A tyrosine on one of the target's helices offers a binder both an aromatic ring to lean against and a hydroxyl for hydrogen bonding. The target is an NTF2 fold domain-containing protein from Flavobacteriia, and the binder is a nanobody. All structures and binding effects here are computed, not measured in a laboratory.

Target sequence: MESPLIPKKENAIDYAENILFELYGKEKIQYEKPYQIHLICDYWIMTGTLPKGMKGGTFELVFDSWNGKILILKHGK

Starting nanobody: QVQLVESGGGLVQPRGSLRLSCAASGFTSLIGTVSWYRQAPGKEREMVSTILIFNGRANYSDSVKGRFTISRDNAKNTVYLHMNSLKPEDTAVYYCNANAGLREPWGQGTQVTVSS

Co-folded model of the target and the binder:
Amino acid sequence: MESPLIPKKENAIDYAENILFELYGKEKIQYEKPYQIHLICDYWIMTGTLPKGMKGGTFELVFDSWNGKILILKHGK
Amino acid sequence: QVQLVESGGGLVQPRGSLRLSCAASGFTSLIGTVSWYRQAPGKEREMVSTILIFNGRANYSDSVKGRFTISRDNAKNTVYLHMNSLKPEDTAVYYCNANAGLREPWGQGTQVTVSS
């Protein structure tokens, strides 16, 4: 593969939101902003923020920048 | 849970073309990635191409780059692999899988045979 499919932060956020909105609902994920997102060793690592006073957890999503492979996808618990 | 079904395989002459289909059912939309893999007899399954569903960007293995094109039709929940300039070494069972094979089980695949 000659270049990563998800090279930039904005690409990673768009990819992640498409997945998270479909699985958990757009409004729920939007309440978990701001996102923390970092590129570490060719993997995007993204988490949400649980607003003060809210119960439950937030999401964790880890995916390969080169091919989009999702390694970790969970929310809460 | 997504169920993916491969189709479109067959016997083709060298330098011929073939279009494979990867159709999802029981799922309102594909998300993440869909990848095509292939496995020839006695060899390990290898990645052929991957597409990001949300924007259609795609990668290809070096062995197929310039000859194969992956595409998506989100309205039909279907991903295609258009294979051109086929070679005998492309002979294999072709599989599609979501999220780069993270979700099991694999389907039965579709056989592509390029005559020598």

Numbering runs sequentially along each chain, without an antibody scheme. The tyrosine is Y15, flanked by the target's N-terminal segment and a loop running from W66 to I70. Each step makes one swap in the template, the best design so far.

For the binder carrying N59Y, predicted association is strongly disfavored relative to the template. In CDR2, N59 touches target M1 and L5 and hydrogen-bonds to the backbone of W66. Tyrosine meets L5 and N67 but loses that bond, and the pose shifts, costing CDR1 several contacts.

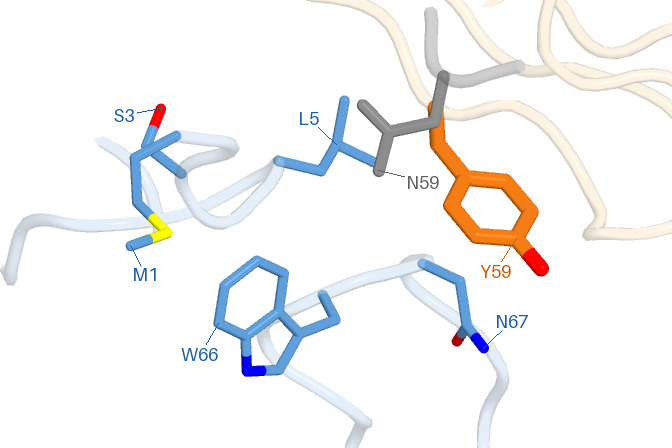
N59Y near target M1, L5, W66 and N67, with the old side chain gray, the new one orange and the target's residues blue. Throughout, dashed lines are the polar contacts of just the one model drawn; the description keeps to bonds found in a majority of the models.

Modelling I31R gives greatly impaired binding. I31, in CDR1, rests against E22 and L23 of the target helix. Arginine forms a salt bridge with E22 but lets go of L23, and binder N99 stops packing against target I70. The charge pair seems poor compensation for the nonpolar contact.

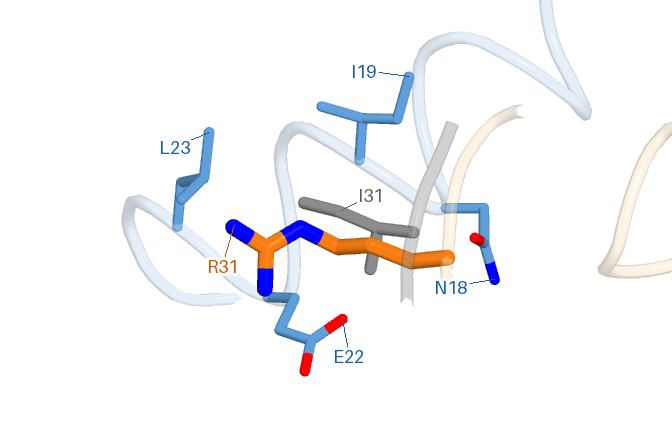
I31R beside target E22 and L23.

In mutant L52H, predicted binding is sharply diminished. The CDR2 leucine nestles among target L5, I6 and Y15, and with histidine the binder cannot be placed reliably. A polar ring probably suits this hydrophobic patch badly.

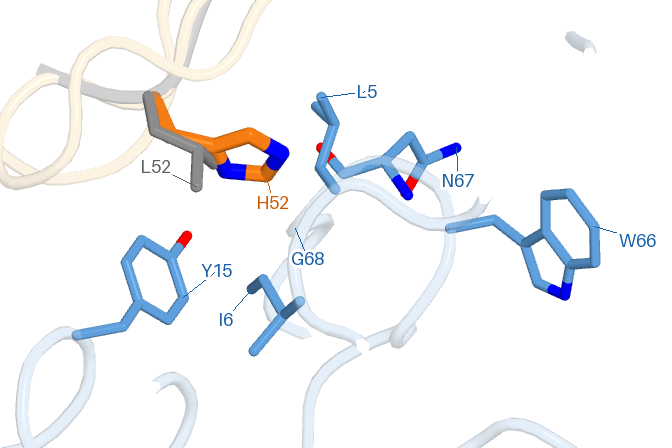
L52H laid onto the template's pose, among target L5, I6 and Y15.

With the swap I31F, the binder is expected to bind about as strongly as before. Phenylalanine keeps target E22 and L23 and adds I19, while the backbone of binder G32 bonds to target N18. A larger hydrophobe appears tolerated but brings no advantage, so I31 stays.

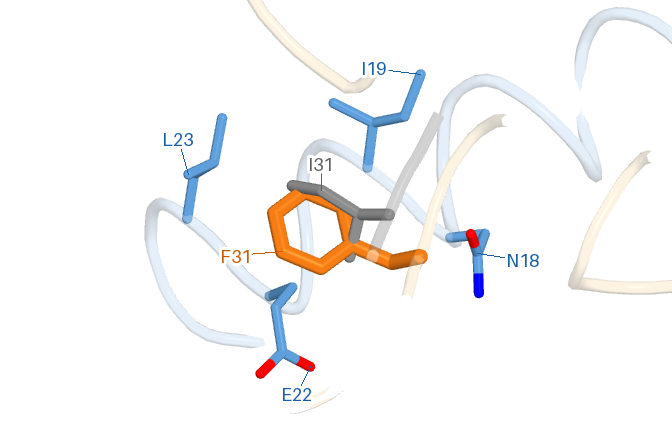
I31F with target N18, I19, E22 and L23.

For L52F, computed association falls far below that of the template. No dependable arrangement of the complex emerges. Phenylalanine is hydrophobic like leucine, which suggests that the space between target L5, I6 and Y15 also selects for size and shape.

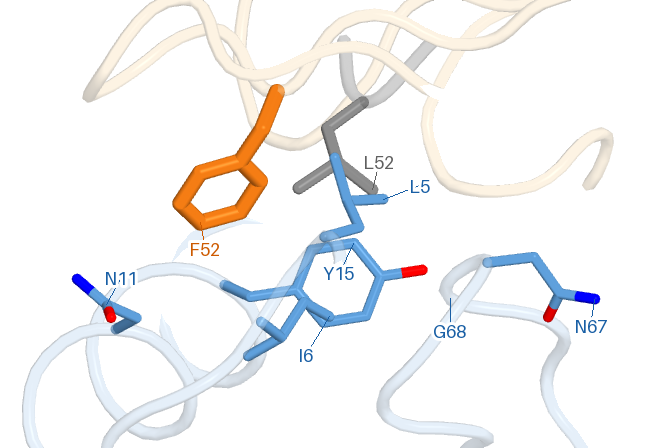
L52F among target L5, I6 and Y15.

The prediction for A58V is severely impaired binding. This CDR2 alanine only grazes target L5, yet valine leaves the binding orientation uncertain. So slight a contact does not explain the loss.

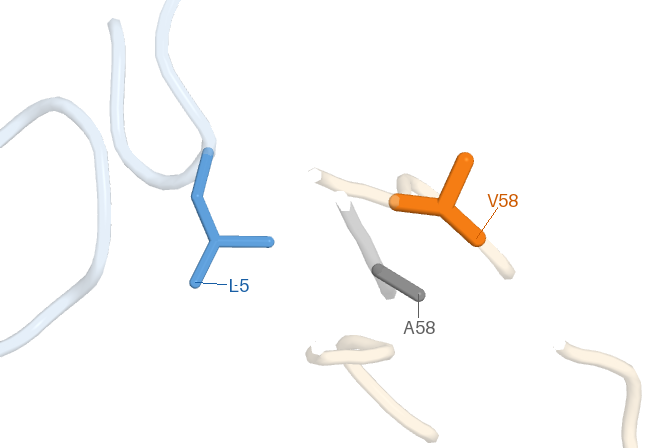
A58V next to target L5.

Mutant N59V shows greatly diminished binding in the model. The complex has no trustworthy pose. Valine's side chain cannot reproduce the amide's hydrogen bond to the backbone of target W66, a plausible cause.

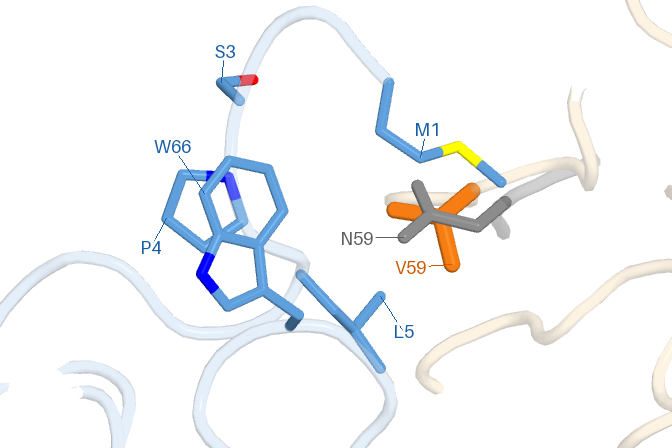
N59V near target M1, L5 and W66.

Edited by L52N, the binder is predicted to bind much less strongly. Again its position is unresolved. Asparagine is close to leucine in shape but polar, so the patch at target L5, I6 and Y15 seems to need both aliphatic character and fit.

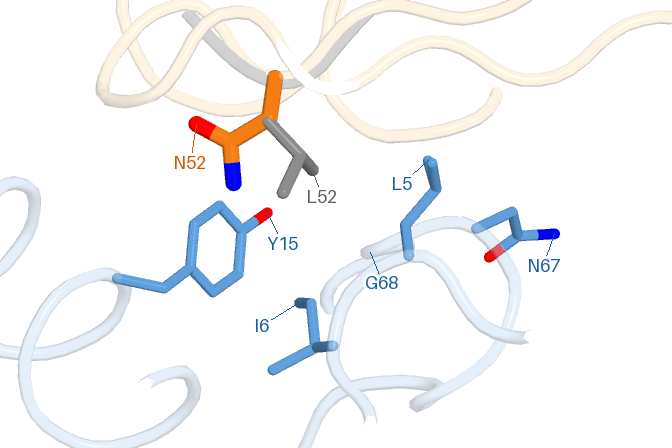
L52N laid onto the template's pose, by target L5, I6 and Y15.

With N99Q, modelled association is favored over the template. In CDR3, N99 touches target I70 and bonds to its backbone. Glutamine keeps the touch without the bond, and its neighbors gain: N97 hydrogen-bonds to target K69, E104 forms a salt bridge with that lysine, and L102 reaches target L73. The extra methylene may let the whole loop settle better. N99Q enters the template.

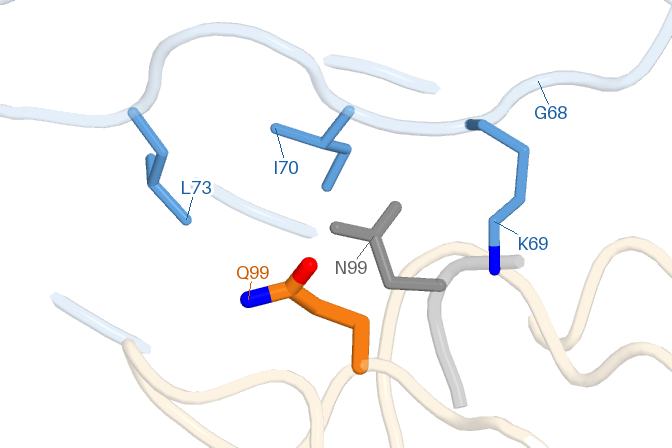
N99Q with target K69, I70 and L73.

Modelling T50P gives improved binding. The CDR2 threonine merely brushes target L5 and N67, whereas proline sits against both and against M1. Framework M47 gains N67, and binder N59 moves its hydrogen bond from the backbone of target W66 to that of S3. The compact ring probably fills this space more snugly. The template now carries N99Q/T50P.

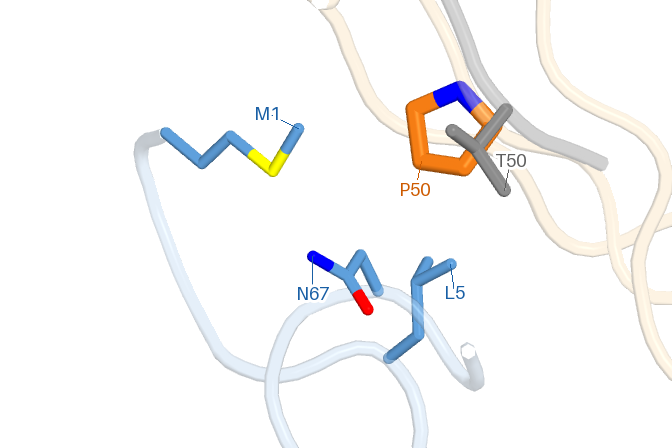
T50P with target M1, L5 and N67.

In mutant F54Y, predicted binding is preserved. Either ring at this CDR2 position lies against target D14, Y15 and N18. The added hydroxyl finds no new partner, and the template keeps F54.

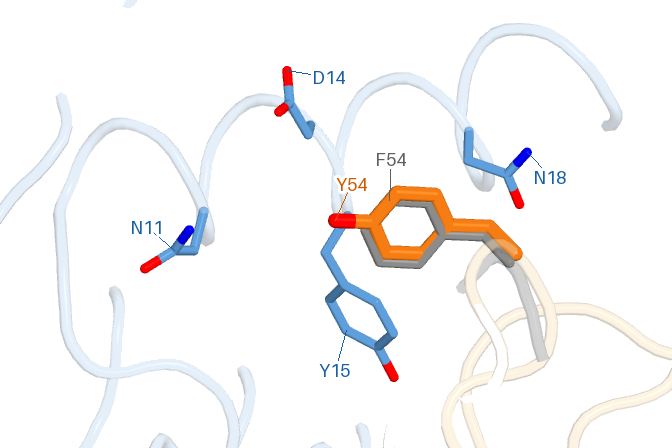
F54Y against target D14, Y15 and N18.

Given N59I, the binder is expected to bind less strongly. Isoleucine touches target L5 and W66 but gives up M1 and the hydrogen bond to S3. As with tyrosine and valine, the likely deficit is a small polar group able to bond to the target's backbone.

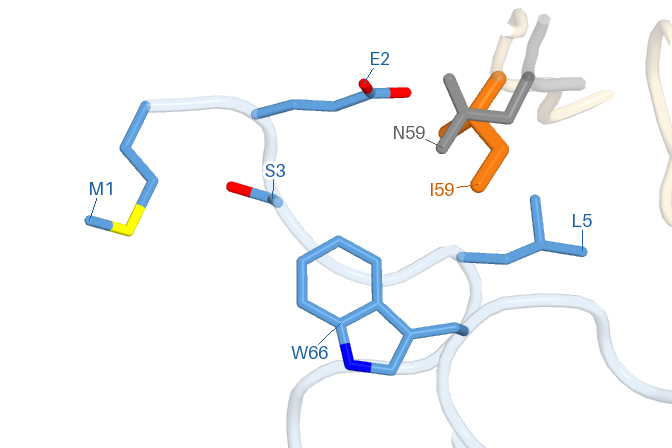
N59I near target M1, S3, L5 and W66.

For L30R, predicted association is heavily disfavored. L30 in CDR1 has no lasting contact with the target. Arginine reaches target E22, binder S29 bonds to that glutamate, and R57 and Q99 pick up target P7 and K69. However, binder I31 leaves E22 and L23, and T33 leaves target G68. The rearrangement of CDR1 may cost more than it gains.

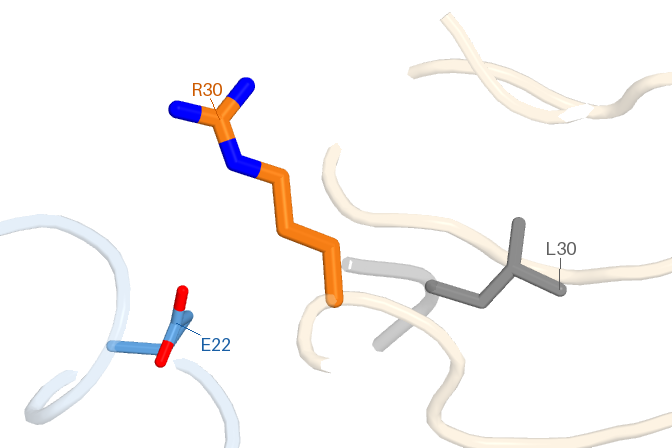
L30R beside target E22.

The computed result for P50Y is badly impaired binding. Tyrosine hydrogen-bonds to target N67 and touches K69, but abandons proline's contacts with M1 and L5. Binder M47 also loses N67, and N59 loses M1. The large ring apparently loosens the hold on the target's N-terminus.

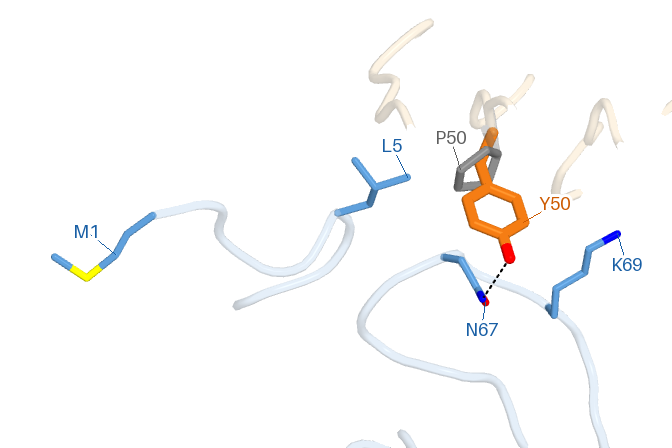
P50Y among target M1, L5, N67 and K69.

Mutant G32S has enhanced binding in the model. The CDR1 glycine hardly reaches target Y15 and I19, while serine contacts both and hydrogen-bonds to Y15. Binder I31 releases E22 and L23, and S29, R57 and Q99 make the same gains as with L30R. Since that swap fared badly, the benefit probably comes from serine's own contacts, perhaps helped by T33 staying on target G68. G32S joins the template.

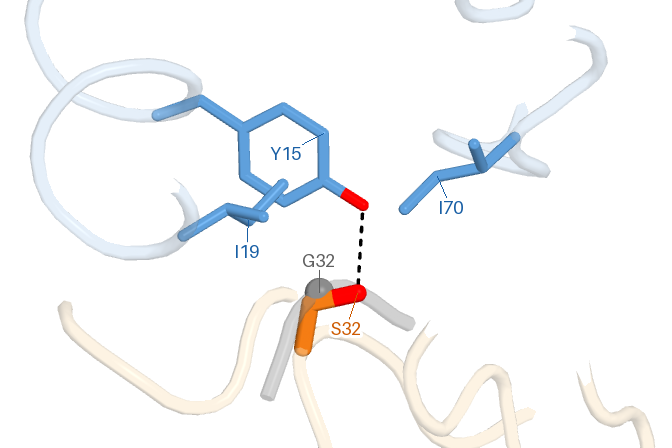
G32S with target Y15 and I19.

With A58M, the binder is predicted to bind just as strongly. Methionine, like alanine, only skims target L5, and binder P50 loses N67. Bulk alone therefore seems not to explain the valine result, though branching near the backbone might, and the template has changed since that step. A58 remains.

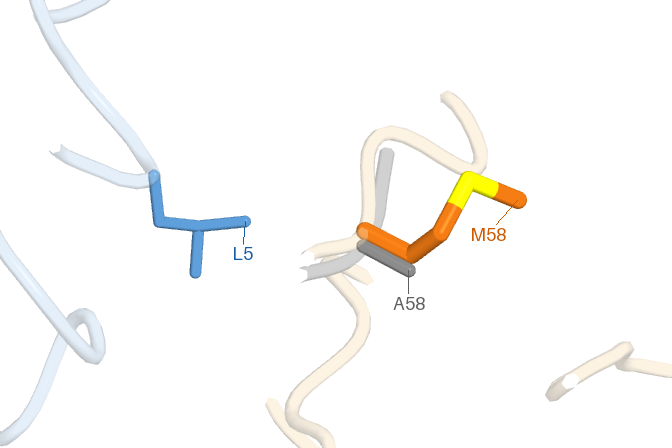
A58M next to target L5.

For the binder carrying L102F, computed association is disfavored relative to the template. The CDR3 leucine lies against I72 and L73 on a target strand, and phenylalanine retains only L73. The flat ring presumably follows this surface less well, and L102 is kept.

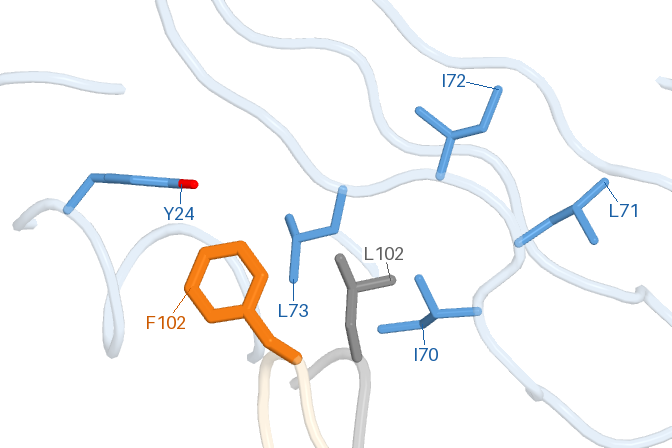
L102F near target I72 and L73.

The best design overall is G32S/T50P/N99Q. It is predicted to bind far better than the starting nanobody, and its interface is modelled with confidence.

Final nanobody: QVQLVESGGGLVQPRGSLRLSCAASGFTSLISTVSWYRQAPGKEREMVSPILIFNGRANYSDSVKGRFTISRDNAKNTVYLHMNSLKPEDTAVYYCNAQAGLREPWGQGTQVTVSS

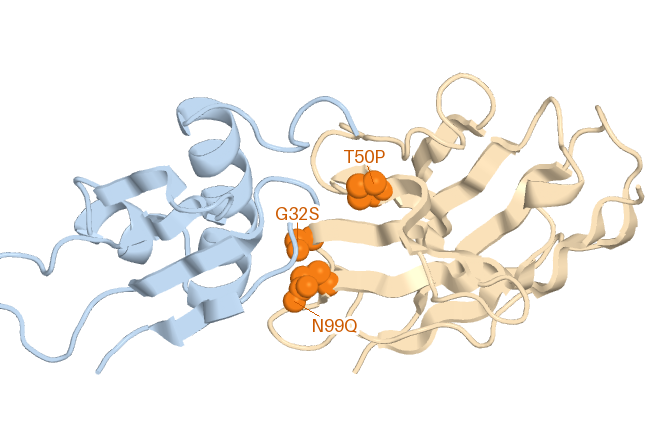
The whole final complex, with the target pale blue, the binder pale orange and the side chains that differ from the start as orange spheres.

Around target Y15, the predictions favor leucine at binder position 52, fitted against L5 and I6 as well, an aromatic ring at 54, and a small hydrogen-bonding serine at 32. At the target's N-terminus they favor compact proline at 50 and asparagine at 59, whose amide bonds to backbone. Along target K69 to L73 they favor glutamine at 99 and leucine at 102, with binder N97 and E104 engaging the lysine.

The same predictions argue against polar or aromatic replacements at 52, hydrophobic or bulky ones at 59, tyrosine at 50, valine at 58 and phenylalanine at 102. They also disfavor arginine at 30 or 31, even where it forms a salt bridge with target E22. In these models, close fit and well-placed hydrogen bonds serve this target better than added bulk or charge.